Editing a minibinder against Protein takeout from Phaedon cochleariae

Target sequence: MPCLFLIVFVSCYSLSEAKIFSQSYIIPCHKDDPNLNACAMKHAKLAIPHLLDAGDRKYGIPKLKPLELDMINLESGGNMKLSLSNVKMFGLDSVNLEKVRIDLPNKAFHFDFKAGNIDILGHYDLIGNILSFPLNGNGECNMTAGNVDIRFNLTYDLIEKNSETYMDLNDNNIDIETNEFHFQFDNLFNGNEELGRNINRILNEEWKTLYTEFKPAVTKTISTVAGTIIKRMFGRVPYHMIFI

Starting binder: MSEEAKKILIEIFQDSFKEQRKKLREFLKYIRKKAKKNGKPSKKIKKMARDFIKRFLKRFKESLRFFLRILKS

Modelled complex:
């Protein structure tokens, strides 16, 4: 118990010291600011670069360069199951915040982002049908989206914990549009290289159809991942660090 | 496209078609059972059969198109 108390005390003291330096990157906005959205956009743009390489363990923000995920499971209505494991998502450092709307009365935030290229690498397991054709495979995959437009929306509740107010994530949703998308699935059909190459070519020729078919599953998965991170962050960042 | 790759592709398509044929037979067995129970198939049963066959033919045409595109180098 004395060692645990000392660790907690040192962490609280280090948080106080880090608050002085962290106040330089997490800067609150006044709730009554007539230009609240402009303030929020400015302060968010200042904070984002500090989080990209190592994240912030104190606030539960993972490293984002790359973002690493253990498992993603995608199912389409067309009898296809795609599992991705040991996932690495690159290019989140290319994301630019384009618009922020803070809606305090409705407890909602709205963000528009643009990204250059987002690369998703992982080990895939694919079973079922793509474009009504049976397609099975297990191996490495690479997916690239370019010219990405992202709209992200969330709602929250205010909760009290230990005499501090926190935001508690209620719901979130994401809409993603892209005009450049590329697939590479290795080791399709027991590793027949010629067949795999031809199938990958056809999948890339039909990428818009596949994107439309899988978009609901992809956006739901991304919303769940983002929601987990945001809920953790909101539970560790007092409200007064964001709005005063 | 090599003969080995063509053989693999043909086997995949044949196996897929066998499975689709099995589903069609199971559906037709179900429709016949419903029609026999009522003496004549209802308007609802006829619509169900037409919609299933339409979807089956659409999926088969898509699968065959995909197969032919892979077969071409």
């Amino acid at each position: 118990m004395p060692c645990l108390f000392l660790i907690v005390f040192v962490s609280c003291y280090s948080l106080s010291e880090a608050k002085i330096f962290s106040q330089s990157y997490i800067i609150p906005c006044h709730k009554d600011d007539p230009n609240l959205n402009a303030c929020a956009m400015k302060h968010a743009k200042l904070a984002i670069p500090h989080l990209l390489d190592a994240g912030d363990r104190k606030y539960g923000i993972p490293k984002l360069k790359p973002l690493e995920l253990d498992m993603i499971n995608l199912e389409s209505g067309g009898n296809m199951k795609l599992s991705l494991s040991n996932v690495k998502m690159f290019g989140l450092d290319s994301v630019n915040l384009e618009k922020v709307r803070i809606d305090l009365p409705n407890k909602a935030f709205h963000f528009d982002f643009k990204a250059g290229n987002i690369d998703i690498l992982g080990h895939y397991d694919l079973i079922g049908n793509i474009l009504s054709f049976p397609l099975n495979g297990n191996g490495e995959c690479n997916m690239t989206a370019g010219n990405v437009d992202i709209r992200f929306n969330l709602t929250y509740d205010l909760i009290e914990k230990n005499s501090e107010t926190y935001m508690d994530l209620n719901d979130n949703n994401i809409d993603i549009e892209t005009n450049e998308f590329h697939f590479q699935f290795d080791n399709l059909f027991n590793g027949n290289e010629e067949l795999g190459r031809n199938i990958n070519r056809i999948l890339n020729e039909e990428w818009k159809t596949l994107y439309t078919e899988f978009k609901p599953a992809v956006t739901k998965t991304i919303s769940t991942v983002a929601g987990t991170i945001i809920k953790r962050m909101f539970g560790r960042v007092p409200y007064h660090m964001i709005f005063i | 496209m090599s003969e080995e790759a063509k053989k693999i592709l043909i086997e995949i398509f044949q196996d897929s078609f066998k499975e689709q044929r099995k589903k069609l037979r199971e559906f037709l067995k179900y429709i016949r059972k419903k029609a026999k129970k009522n003496g004549k198939p209802s308007k609802k049963i006829k619509k169900m059969a037409r919609d299933f066959i339409k979807r089956f033919l659409k999926r088969f045409k898509e699968s065959l198109r995909f197969f032919l595109r892979i077969l071409k180098s």

All structures and effects on binding described here were computed, not measured.

The predicted outcome of R59H was no real change in binding. Arg59, on the binder's second helix, only grazed the target's loop residue Ser132, whereas histidine rested against it and formed a hydrogen bond. That small polar contact apparently added little, and the starting sequence remained the working design.

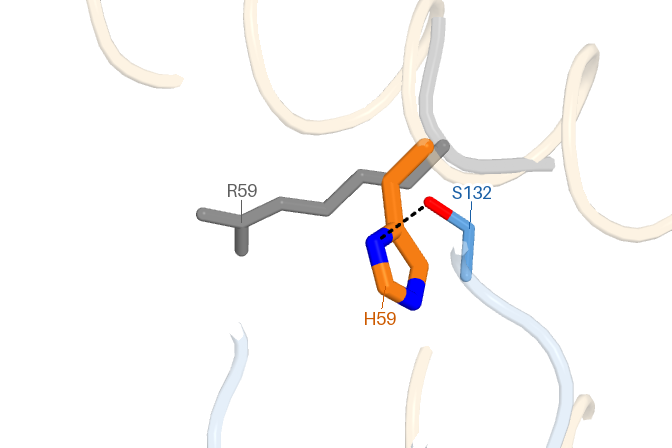
R59H beside target Ser132, with the old side chain gray, the new one orange and the target blue. In every panel, a dashed line is a polar contact in that particular model; a bond that most other predictions lack is treated as absent in the text.

Relative to the working design, R69M/I70L did not appreciably alter the modelled association. On the second helix, methionine kept Arg69's packing against target Ile202 and Glu206 but gave up its salt bridges to Glu205 and Glu206. Leucine kept Ile70's contacts with target Phe133, Ile199 and Ile202 and added Asn198. Gains and losses may have cancelled, and neither edit was kept.

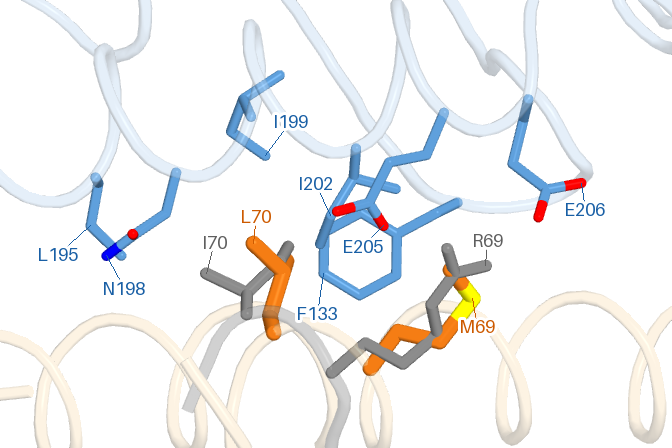
R69M/I70L with target Phe133, Ile199, Ile202, Glu205 and Glu206.

L9Y/I70V gave what was likely a poorer binder, with no reliable docking prediction, and was dropped. Leu9, on the first helix, had lain against target Phe133 and Leu195, and Ile70 also met Phe133. A bulky tyrosine could crowd this hydrophobic patch and a shorter valine could underfill it, but the two effects could not be separated.

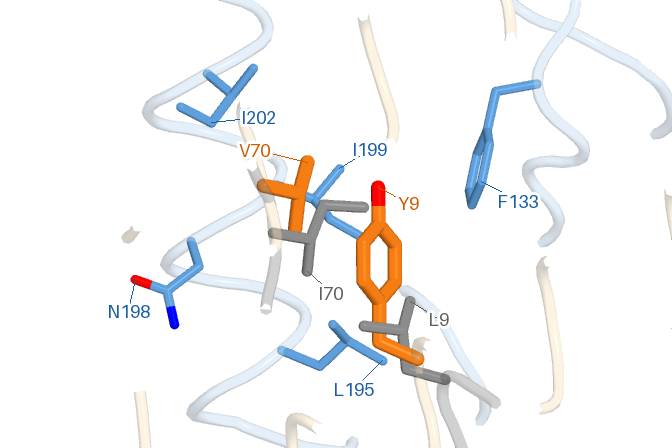
L9Y/I70V with target Phe133, Leu195, Ile199 and Ile202.

With A5R, the predicted hold on the target was far looser. Ala5, early in the first helix, had just brushed target Asn192, Glu194 and Leu195. Arginine might seem a natural partner for the glutamate, but the complex could no longer be modelled with confidence, perhaps because so long a side chain did not fit. It was discarded.

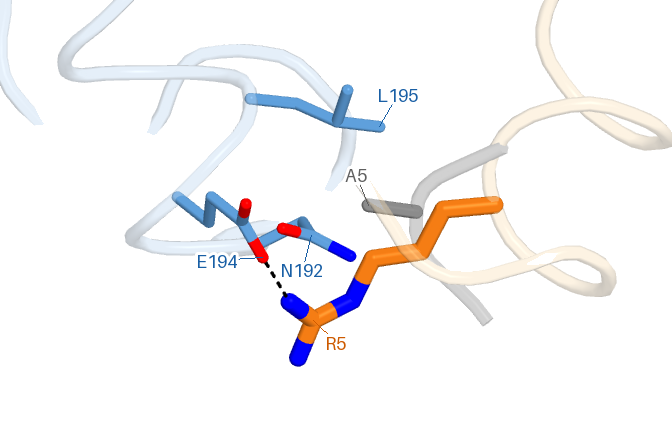
A5R near target Asn192, Glu194 and Leu195.

The computed outcome of A5Q/S73W was a loss of binding, again without a dependable pose. Ser73, the binder's C-terminal residue, had only skimmed target Arg201. Both edits put larger side chains where small ones had sat close to the target, so either might have caused crowding. The working design stayed as it was.

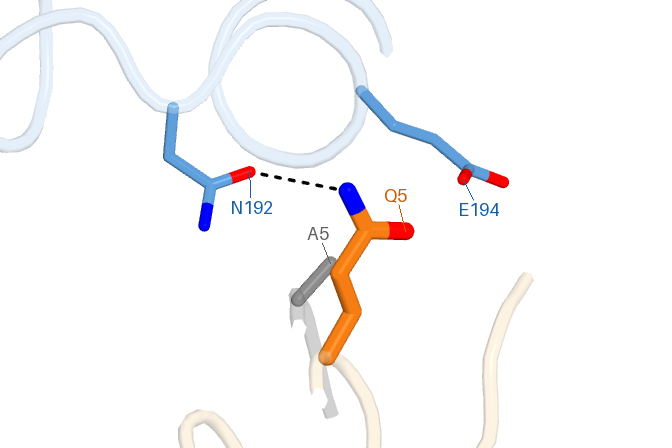
The A5Q edit near target Asn192 and Glu194.

E4K/F66Q weakened the predicted association, left the binder's placement uncertain and was set aside. Glu4, on the first helix, had no lasting target contact, while Phe66, on the second, had nestled among target Leu131, Phe133, Ile202 and Leu203. A polar amide in those greasy surroundings was the more obvious suspect, though the charge reversal at position 4 could have contributed.

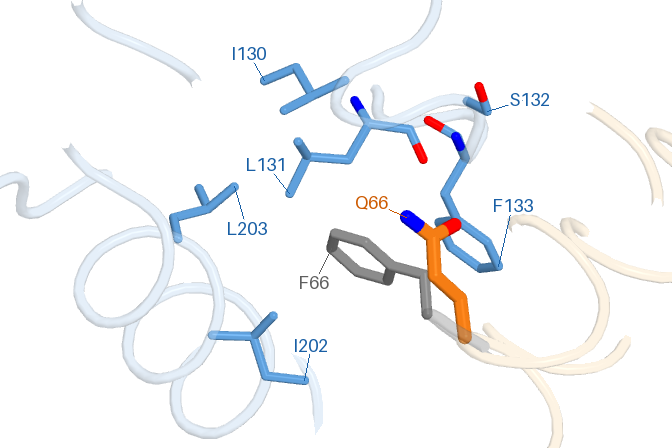
F66Q laid onto the earlier design's pose, with target Leu131, Phe133, Ile202 and Leu203.

S2E/R69I was also expected to bind less well, yielded no trustworthy pose and was not kept. Ser2, in the binder's N-terminal loop, had hydrogen-bonded to target Glu194, which a glutamate might repel. Isoleucine could not make Arg69's salt bridges, but R69M/I70L had lost those without a net penalty. That pointed toward position 2 or isoleucine's branched shape as possible causes.

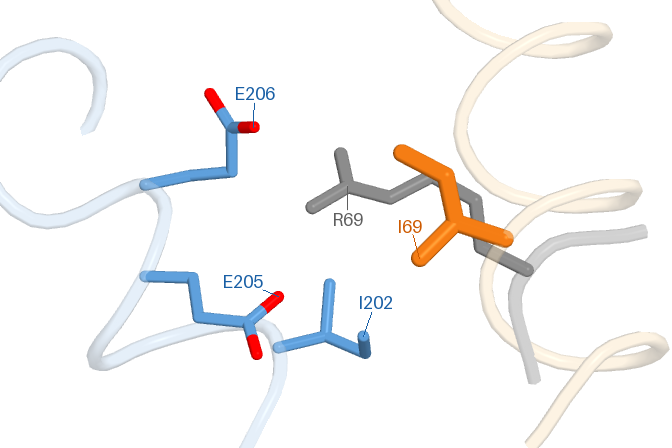
The R69I edit with target Ile202, Glu205 and Glu206.

K72Y made the modelled hold neither tighter nor looser. Lys72, at the end of the second helix, had only marginal contact with target Arg201, and tyrosine found no steady partner. The position seemed to contribute little, and lysine stayed.

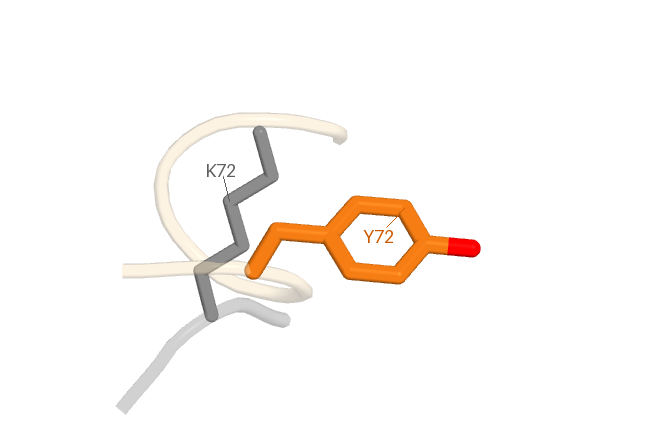
K72Y, with no target residue close enough to be drawn.

The predicted outcome of F66V was a gain in binding, and this variant became the working design. Valine still touched target Leu131 and Phe133 but no longer reached Ile202 or Leu203. Binder Ile12 also lost contact with target Phe133, while binder Arg69 stopped packing against target Glu206 and came near the like-charged Arg201. These contacts did not explain the improvement. Possibly a smaller side chain that remained nonpolar, unlike glutamine, let the helix settle more comfortably.

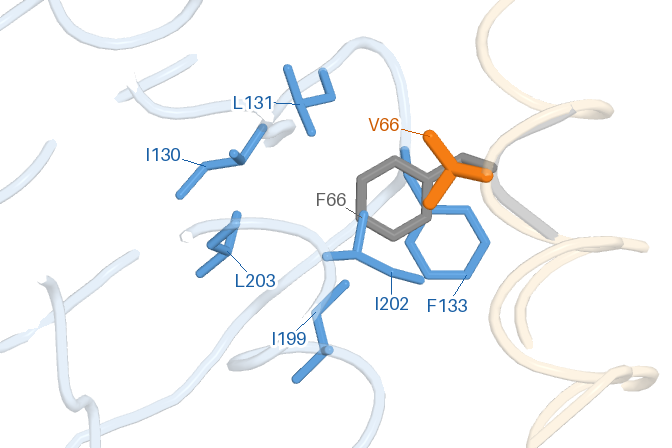
F66V with target Leu131, Phe133, Ile202 and Leu203.

Relative to that design, F27Y/E62F strengthened the computed association and was carried forward. Position 27, on the first helix, had no steady target contact before or after. On the second helix, Glu62 had by then only fleeting contact with target Leu131 and Ser132, whereas phenylalanine lay against Leu131, Glu206, Thr209 and Leu210. Binder Arg59 gained contact with target Leu131 and a salt bridge to Glu213, although binder Ala5, Ile8 and Leu9 lost some packing. Replacing an acid with a ring beside leucines and a glutamate plausibly drove the gain, but E62F was never tested alone.

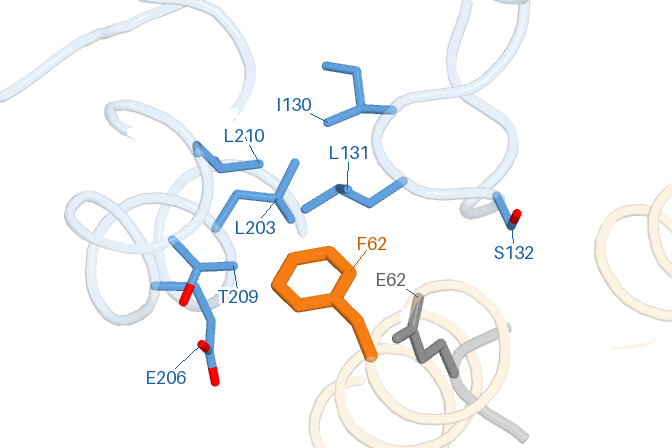
The E62F edit with target Leu131, Glu206, Thr209 and Leu210.

A5N was likely on par with the working design in predicted binding. Ala5 now rested on target Glu194; asparagine hydrogen-bonded to Asn192 and Glu194 and leaned on Leu195, which binder Met1 and Ile8 also came to touch. The short amide seemed to fit where arginine had not, but its hydrogen bonds may only have repaid the cost of shedding water. It was not adopted from this variant.

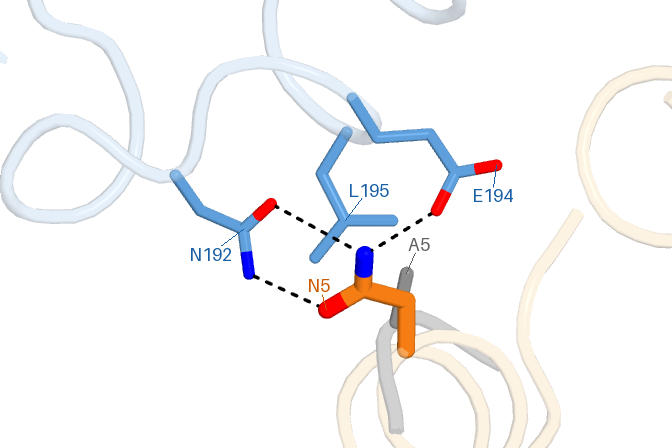
A5N with target Asn192, Glu194 and Leu195.

K58R left the predicted grip about the same. Lys58, on the second helix, had no consistent partner, and arginine formed a salt bridge with target Glu213. Exposed charge pairs are often worth little, and binder Arg59 already engaged that glutamate. Lysine was retained.

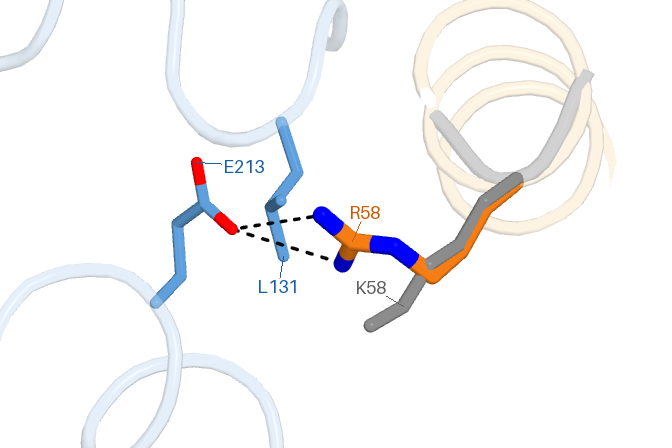
K58R with target Leu131 and Glu213.

The modelled outcome of A5N/I70L was a gain in binding, making it the new working design. Asn5 again bonded to target Asn192 and Glu194 and touched Leu195. Leu70 kept Ile70's contacts with target Asn198, Ile199 and Ile202 but traded Phe133 for Phe189, which binder Leu9 now also reached. Binder Ser16 switched its hydrogen bond from target Asn129 to the Ser132 backbone, while binder Ser2 and Ser63 each lost a hydrogen bond. Since A5N alone had been neutral, leucine's fit probably mattered. However, I70L had brought no net gain alongside R69M, so its value may depend on the surrounding sequence.

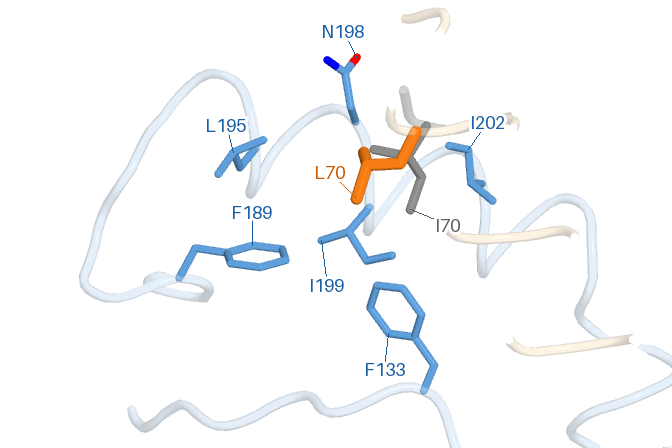
The I70L edit with target Phe133, Phe189, Ile199 and Ile202.

S2A/F62Y weakened the predicted association and was rejected. Ala2 preserved Ser2's backbone hydrogen bond to target Glu194, and Tyr62 touched the same target residues as Phe62, so the contacts offered no explanation. Tyrosine's hydroxyl may have sat poorly near the target's leucines, or serine may have helped cap the binder's first helix.

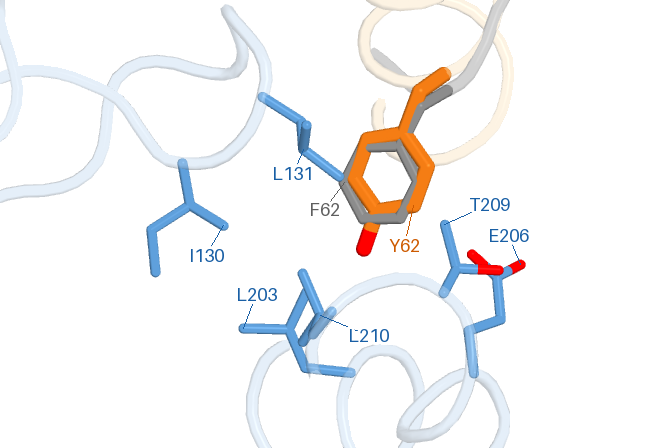
The F62Y edit with target Leu131, Glu206, Thr209 and Leu210.

F52E was expected to bind about as well as the working design and was not taken up. Neither side chain at this second-helix position made steady contact with the target. Elsewhere there were offsetting shifts: binder Phe13 met target Phe133 and binder Gln20 bonded to Ser132, while binder Leu9 lost target Leu195 and binder Ser73 lost its bond to Arg201.

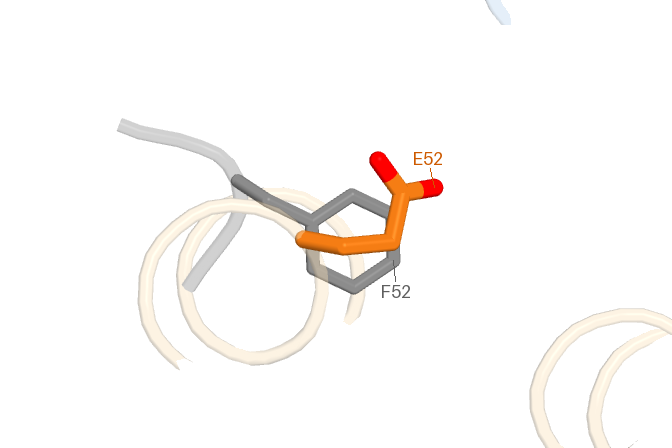
F52E, with no target residue near enough to be drawn.

With N5H/I8G, the computed hold was looser, and both edits were dropped. Histidine kept the hydrogen bond to target Asn192 but lost asparagine's contacts with Glu194 and Leu195. Ile8 had lightly touched Asn192 and Leu195, whereas glycine had no steady contact. Binder Met1 and Ser2 also let go of the target. Either the bulkier ring or a helix-weakening glycine could have unsettled the N-terminus.

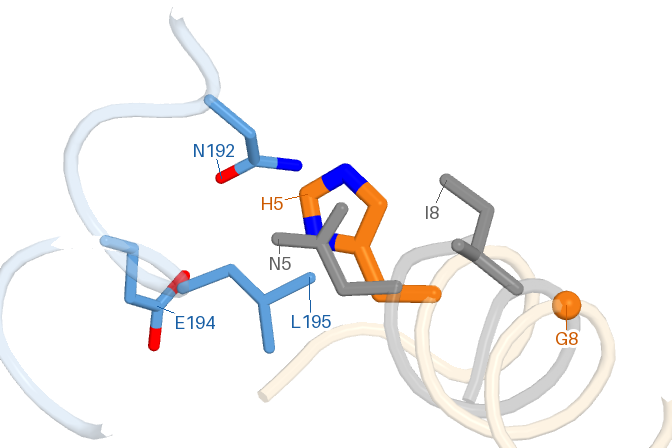
N5H/I8G with target Asn192, Glu194 and Leu195.

The best design overall carried A5N/F27Y/E62F/F66V/I70L and was predicted to bind far better than the start, with a confidently modelled interface.

Final binder: MSEENKKILIEIFQDSFKEQRKKLREYLKYIRKKAKKNGKPSKKIKKMARDFIKRFLKRFKFSLRVFLRLLKS

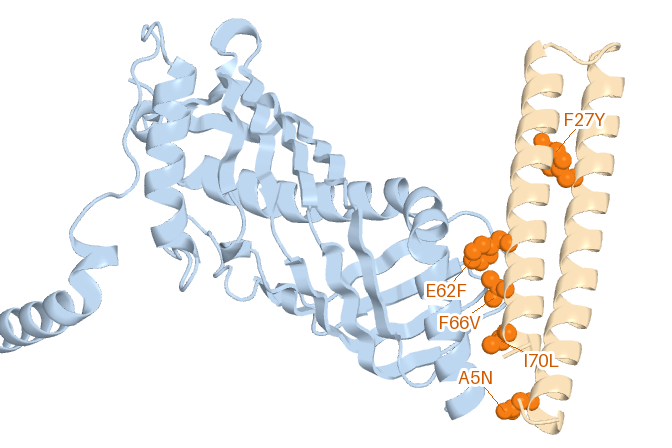
The final complex, with the target pale blue, the binder pale orange and the side chains that differ from the start as orange spheres.

For this target, the predictions favor a nonpolar center with carefully sized side chains. On the binder's second helix, that means phenylalanine at 62 against target Leu131 and Leu210, a small hydrophobic residue such as valine at 66 against Phe133 and Ile202, and leucine at 70 against Phe189, Ile199 and Ile202. On the first helix, Leu9 and Ile12 cover target Phe189, Leu195 and Pro134.

Around that center, the models favor compact polar residues: binder Asn5, paired with Leu70, bonding to target Asn192 and Glu194, with Ser2 holding Glu194 through its backbone and Ser16 meeting Ser132. Binder Lys58, Arg59, Arg65 and Arg69 complement target Glu205, Glu206 and Glu213, though adding or removing salt bridges did not reliably shift the outcome.

The clearest thing to avoid is a long side chain like arginine at position 5. The predictions also argue against glutamine or histidine there, glutamate at 2, glycine at 8, tyrosine at 9 or 62, glutamine at 66 and valine at 70, but each of those was tested only alongside another edit.